The surface we are looking at lies near the C-terminal end of a DNA-binding response regulator of the NarL/FixJ family. It combines a hydrophobic patch on the target's helices, a few charged neighbours and a proline-rich loop. An 83-residue minibinder covers it with two helices. All structures and outcomes here come from computation, not from measurement.

The target sequence: MSSVALIDDHESVRLGLSAALDAADFTVVFSGAGVAEYLEHRRRTASRPADVVLLDLTLGDGTTVTENVARLVADGSSVVIHSVADRPAAVREALVAGAAGVISKSSPLDDVLAAVRTVARGDALNNVEWASAIDGDRAFADAQLAAREREVLRLYATGLPLKAVAERLGVAYSTAKENITRIRVKYVEVGRPAPTKVDLLRRAMEDGIVLPPEDSPPEPTPPAEAVSSGP

The starting binder, our first lead: SDEIRRLRREIVRFRKFIRMAKEFLGILQRHLAKVLAKGEKTPHDREDIEFLRDEMVVARRRIARLQQALRRTKRELREALAQ

Modelled complex:
Amino acid sequence: MSSVALIDDHESVRLGLSAALDAADFTVVFSGAGVAEYLEHRRRTASRPADVVLLDLTLGDGTTVTENVARLVADGSSVVIHSVADRPAAVREALVAGAAGVISKSSPLDDVLAAVRTVARGDALNNVEWASAIDGDRAFADAQLAAREREVLRLYATGLPLKAVAERLGVAYSTAKENITRIRVKYVEVGRPAPTKVDLLRRAMEDGIVLPPEDSPPEPTPPAEAVSSGP
Amino acid sequence: SDEIRRLRREIVRFRKFIRMAKEFLGILQRHLAKVLAKGEKTPHDREDIEFLRDEMVVARRRIARLQQALRRTKRELREALAQ
Repeated sequence: MSSVALIDDHESVRLGLSAALDAADFTVVFSGAGVAEYLEHRRRTASRPADVVLLDLTLGDGTTVTENVARLVADGSSVVIHSVADRPAAVREALVAGAAGVISKSSPLDDVLAAVRTVARGDALNNVEWASAIDGDRAFADAQLAAREREVLRLYATGLPLKAVAERLGVAYSTAKENITRIRVKYVEVGRPAPTKVDLLRRAMEDGIVLPPEDSPPEPTPPAEAVSSGP
Repeated sequence: SDEIRRLRREIVRFRKFIRMAKEFLGILQRHLAKVLAKGEKTPHDREDIEFLRDEMVVARRRIARLQQALRRTKRELREALAQ
């Protein structure tokens, strides 16, 4: 049975996660607001490090995510960052410091539990969240679209009517419609509403699902003036 | 020679990227046509029109740059074959 420590400065988050983790056969060995508090608890009780620490990106105590992750990794835990996705630079810092992965606070609890279980087994987390953080230039909250949802969005954003999208994917029209509804809900949940089809195109471009061909061949080098470096 | 083979490969690549850029412009035009066909437009529809028109400017500039690069590469190939 894997042990989990919860470090988040919001008690309601900790209570909800603790209840979910208990129901999923994890042992919650610490729940508190700070890394220093967790490490002192470990020393006082002579307990072993938690297998997984679920760490809030921002604790409100003046500590940095780099410092917190480094301390927990050095202590012997695998660290999963539990983050609002609008902080890609801080997520990148956490990954560089040795975090085992990241999961969005907008994710359903079942997805958070799956991430913790994956890391507890020693497996890597889903690269989609990591790819977004590593990109570093994206300021947009991650809607966490499933692979099928990204496929539906890619086709729909090209301007195809939804019936044509369904035919292309080999699914019923009602299935394609349900996917578009879920996509719109996921965008609303992260503060990026997409009520129109044009908004969905905009979101698809922002998230790299529909790419303008900016990865075209490099522009030709300007003609070299007769610049001589002379030997 | 290796230079002629490189230039031929670049011509193929530029033609592909021009085709892709024109397809993307077509996507933007299709969306714009649908919004413009609405009789009464909301403020959100006007934002959508502005977004699409701005993206079309970028897309047209990209196509023009790729076409210029293709013409330049074709000229370089002709010069290499003449030697």

Our first mutant swaps binder His31 to Lys and Lys34 to Glu, both in helix 1. His31 hydrogen-bonds to the backbone of target Ala157 and rests against Gly159, Lys197, Val198 and Leu201. Lys34 bonds to the Gly159 backbone, near Lys197. This binder is predicted to badly underperform the current lead. No reliable pose emerges, so we cannot apportion the blame, though lysine may fit poorly where the compact ring sat.

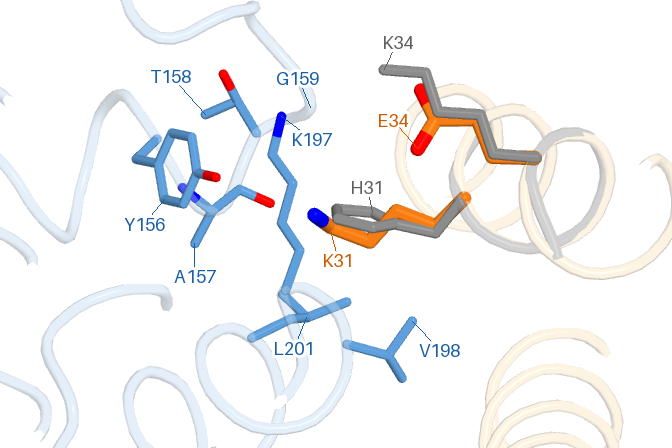
His31 to Lys and Lys34 to Glu overlaid on the earlier pose, with old side chains gray, new ones orange, and target residues including Ala157, Gly159 and Lys197 blue. Only one of the repeated predictions is pictured each time, with dashes for its possible hydrogen bonds; the text counts only contacts that most of the models share.

Next come binder Ile27 to Lys and, in helix 2, Arg62 to Leu. The originals touch target Thr158 and Pro213, respectively. The computed effect is strongly unfavorable for binding, and the binder's placement is uncertain. Putting charge into a packing contact could hurt, as could removing it from position 62.

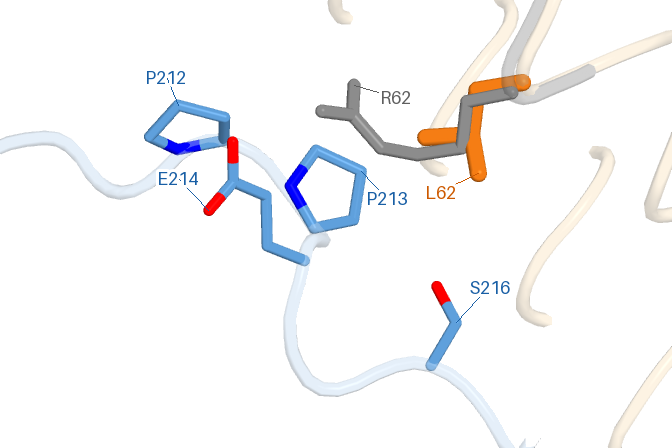
Arg62 to Leu overlaid on the earlier pose, near target Pro212, Pro213 and Glu214.

Now take binder Asp48 to Ser and Phe51 to Leu, in helix 2. Asp48 hydrogen-bonds to target Thr196 and forms a salt bridge with Arg202, while Phe51 lies against Val198, Arg202 and Met205. Incorporating both is expected to reduce affinity sharply. We have no dependable pose, but the smaller side chains may fall short of those partners.

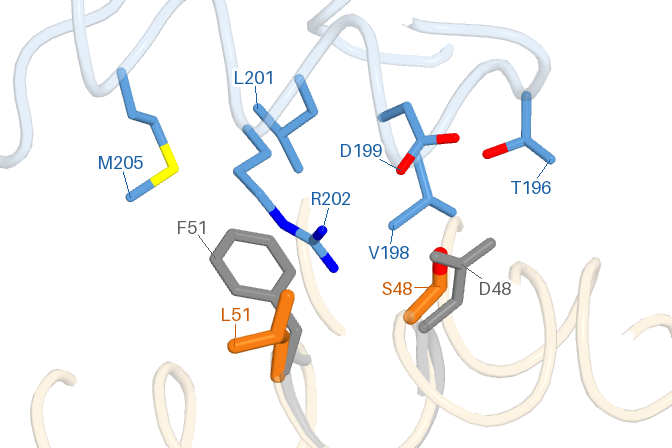
Asp48 to Ser and Phe51 to Leu overlaid on the earlier pose, with target Thr196, Val198, Arg202 and Met205.

What about binder Arg62 to Gln alone, at the contact with target Pro213? Owing to this swap, the modelled complex weakens greatly and has no clear arrangement. Glutamine is polar but neutral, so perhaps positive charge matters here, with target Glu214 nearby.

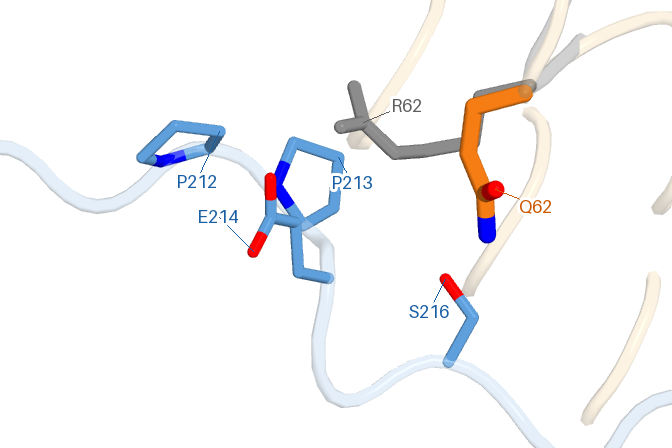
Arg62 to Gln overlaid on the earlier pose, beside target Pro213 and Glu214.

We also assess binder Arg62 to Glu, at the same Pro213 contact. This mutant is predicted to fall far behind the current lead, with no trustworthy pose. That fits a preference for positive charge, although the arginine shows no salt bridge to confirm it.

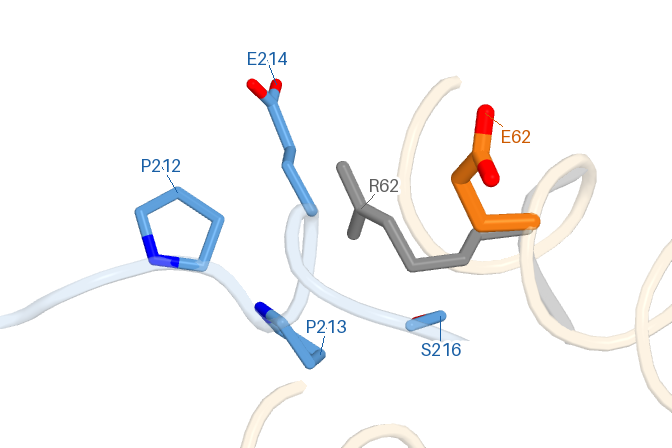
Arg62 to Glu overlaid on the earlier pose, beside target Pro213, Glu214 and Ser216.

Another mutant pairs binder Phe51 to Leu with Leu66 to Gln. Phe51 covers target Val198, Arg202 and Met205, whereas Leu66, farther along helix 2, only grazes Ser216. The predicted effect is very unfavorable, and the pose is unresolved. Losing the broad aromatic face is a plausible cause, but neither swap is isolated.

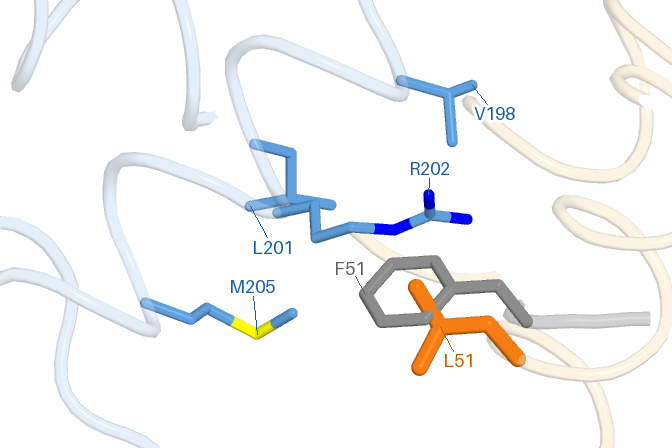
Phe51 to Leu among target Val198, Leu201, Arg202 and Met205.

Consider binder Phe17 to Tyr in helix 1 and Glu55 to Lys in helix 2. The old residues meet target Pro217 and Met205, respectively. Incorporating these should leave predicted affinity about the same, so we keep the current lead. The pose shifts, Tyr17 brushes target His10, and Lys55 still meets Met205. That contact probably depends more on side-chain carbons than on charge.

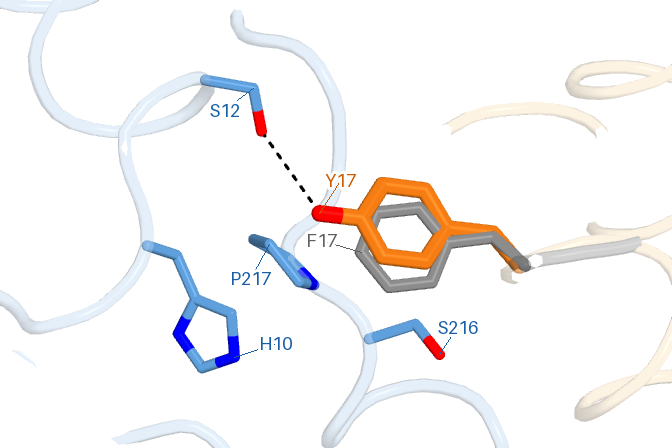
Phe17 to Tyr, with the old binder overlaid on the new pose, near target His10 and Pro217.

Now binder Phe17 to Tyr comes with Phe51 to Gln, changing the rings on target Pro217 and on the Val198 patch. With these swaps, the computed complex becomes much weaker and cannot be placed reliably. Since Tyr17 is tolerated in the previous mutant, suspicion falls on polar glutamine facing a largely hydrophobic surface.

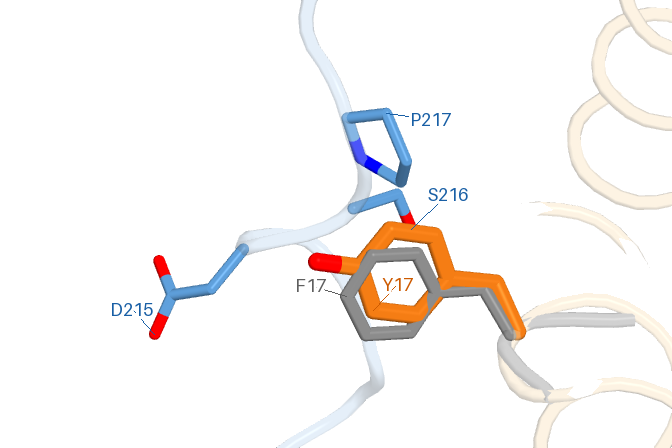
Phe17 to Tyr overlaid on the earlier pose, near target Asp215, Ser216 and Pro217.

Next we assess binder Glu55 to Trp and Arg62 to Lys, at the contacts with target Met205 and Pro213. This binder is predicted to outperform the current lead, and both swaps carry forward. In a shifted pose, Trp55 reaches target Arg92, Trp130, Ala133 and Ile134 as well as Met205. Lys62 hydrogen-bonds to the backbones of target Leu125 and Asn126 and leans on Trp130. Elsewhere, binder Phe24 gains Trp130, Asp54 and Val57 gain Val96, and His31 loses Val198. A larger hydrophobic surface and a retained positive charge may both contribute.

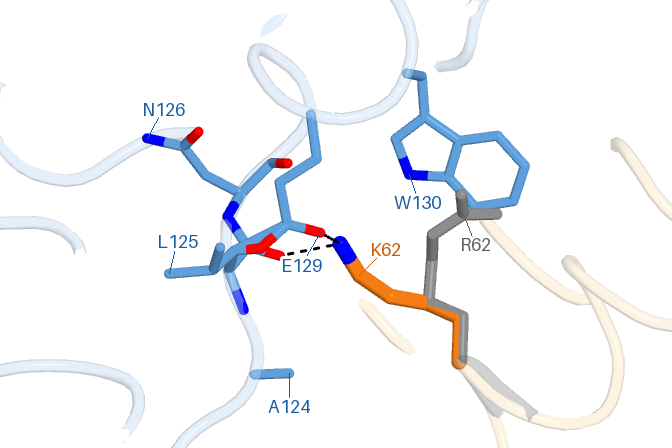
Arg62 to Lys, with the old binder overlaid on the new pose, near target Leu125, Asn126 and Trp130.

On that background, we swap binder Lys34 to Glu. The lysine sits close to another positive charge, target Lys197. The modelled effect is favorable for binding, and this mutant becomes the current lead. Glu34 forms a salt bridge with Lys197, apparently turning repulsion into attraction. This points to the His31 swap as the trouble in our first mutant, though the backgrounds differ.

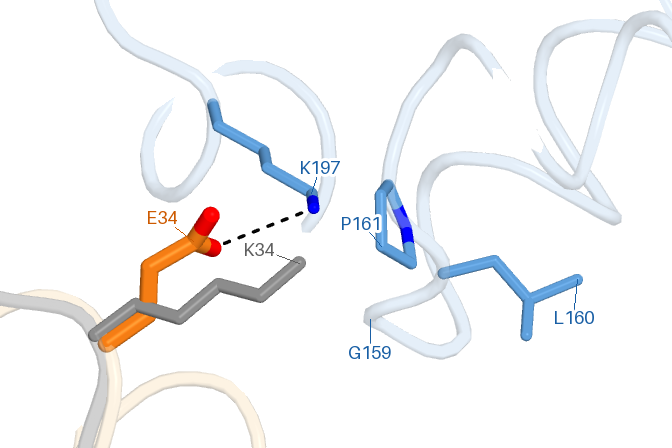
Lys34 to Glu beside target Gly159, Pro161 and Lys197.

Then we have binder Phe24 to Tyr in helix 1 and Arg72 to Tyr in helix 2. Phe24 now rests on target Met205 and Leu211, and Arg72 forms a salt bridge with Asp123. Incorporating the tyrosines is expected to cut affinity severely. The binder moves, Tyr24 keeps both partners and adds Pro212 and Pro213, and Tyr72 finds no lasting contact. The cost could be the lost salt bridge or a hydroxyl in nonpolar surroundings.

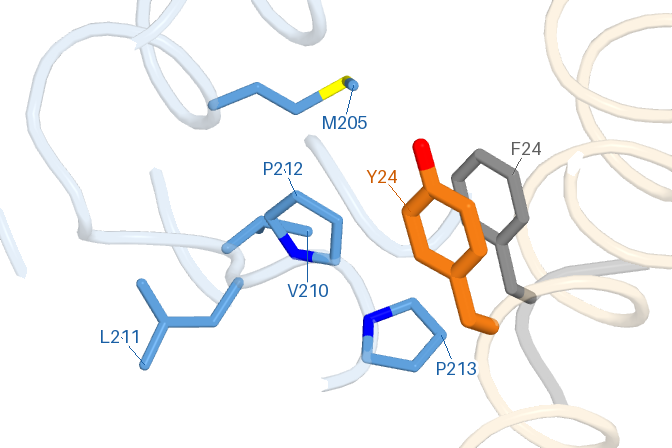
Phe24 to Tyr with target Met205, Leu211, Pro212 and Pro213.

Take binder Met20 to Trp and Arg65 to Tyr. Met20, in helix 1, has no regular partner. Arg65, in helix 2, bonds to the backbone of target Gly98 and touches Ala100. The modelled complex holds about as before, so neither swap is kept. Trp20 contacts target Trp130, Leu211, Pro212 and Pro213 and bonds to the Leu211 backbone, while Tyr65 merely skims Gly122 and Asp123. Gain and loss may cancel.

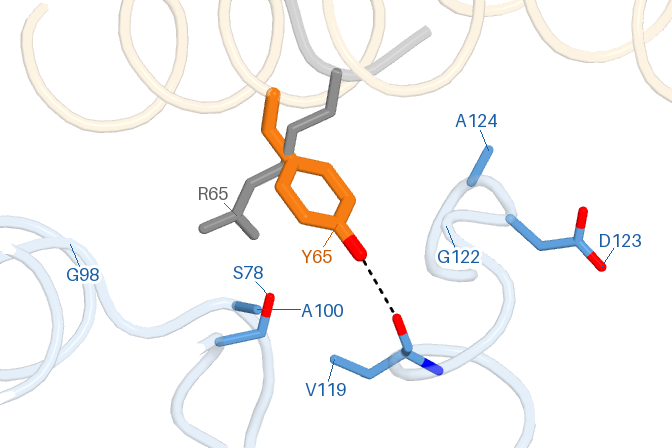
Arg65 to Tyr near target Gly98, Ala100, Gly122 and Asp123.

We now assess binder Glu50 to Arg and Leu66 to Ala, both in helix 2. Glu50 has no consistent contact, and Leu66 lies against target Ala124. This mutant is predicted to beat the current lead and replaces it. Neither new residue steadily touches the target, but the pose shifts and binder Phe17 settles on target Pro213. The contacts at the swapped positions do not explain the gain.

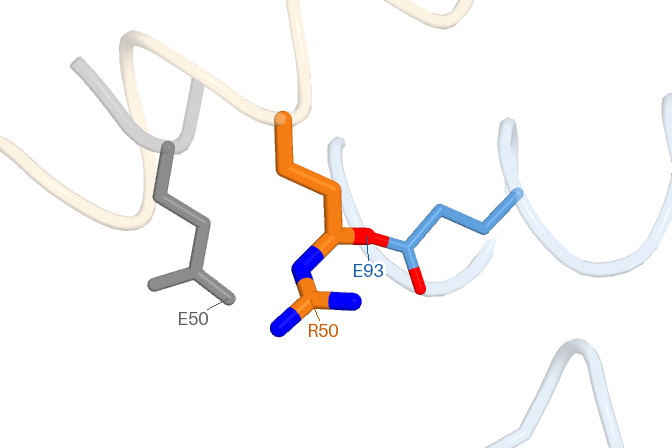
Glu50 to Arg shown with target Glu93.

Back in helix 1, we swap binder Met20 to Tyr and Phe24 to Ser. Met20 has no stable partner, while Phe24 nestles among target Met205, Val210, Pro212 and Pro213. The computed effect on binding is highly unfavorable. Ser24 touches only Leu211, and Tyr20 grazes Leu211 and Pro212. As the pose changes, binder Phe17 and Ala21 lose Pro213, and Ile27 loses Leu201. Serine is probably too small and polar to replace the ring.

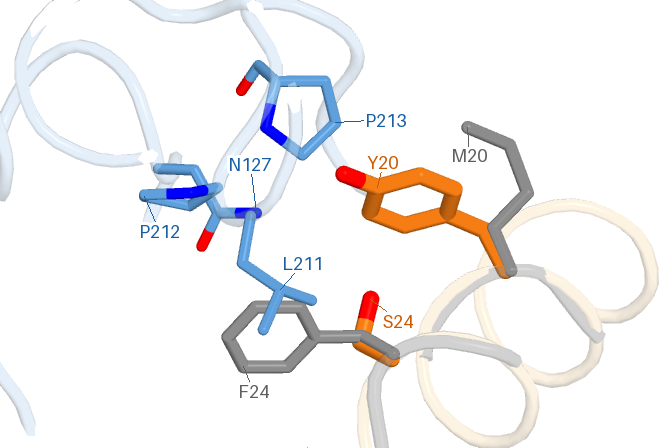
Met20 to Tyr and Phe24 to Ser, with the old binder overlaid on the new pose, near target Leu211, Pro212 and Pro213.

And binder Phe24 to Gln alone, within that same cluster? Owing to this swap, the predicted complex weakens drastically. The binder shifts, Gln24 retains only target Pro213, and binder Phe17 loses that proline. Together with the tyrosine and serine mutants, this suggests a site suited to a large, wholly nonpolar side chain.

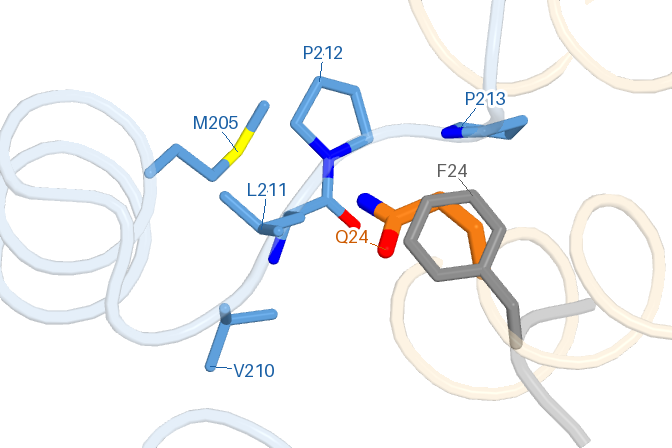
Phe24 to Gln with target Met205, Val210, Pro212 and Pro213.

The best design overall therefore carries Lys34 to Glu, Glu50 to Arg, Glu55 to Trp, Arg62 to Lys and Leu66 to Ala. It is predicted to be far better than the start, with a confidently modelled interface.

Its sequence: SDEIRRLRREIVRFRKFIRMAKEFLGILQRHLAEVLAKGEKTPHDREDIRFLRDWMVVARRKIARAQQALRRTKRELREALAQ

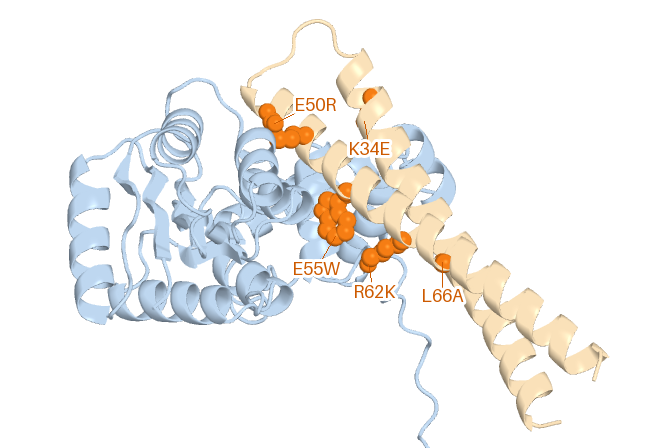
The whole final complex, with the target pale blue, the binder pale orange, and side chains that differ from the start as orange spheres.

So what does this target want? On binder helix 1, the predictions favor phenylalanine at 24 against target Met205 and the proline-rich loop, with binder Phe17 and Ala21 on Pro213. They favor an acid at 34, facing target Lys197. The best design also keeps Ile27 for packing, and Arg30 and His31 for hydrogen bonds to the target backbone from Ala157 to Gly159.

On helix 2, they favor keeping Asp48 for target Thr196 and Arg202, and Phe51 over Val198 and Met205, with Trp55 ending up against Met205 and Pro212. The evidence for these comes from paired swaps. Position 62 appears to prefer positive charge, even though its lysine has no steady contact in the final model.

The predictions argue against small or polar replacements for binder Phe24 and probably Phe51, neutral or acidic residues at 62, and a positive charge facing target Lys197.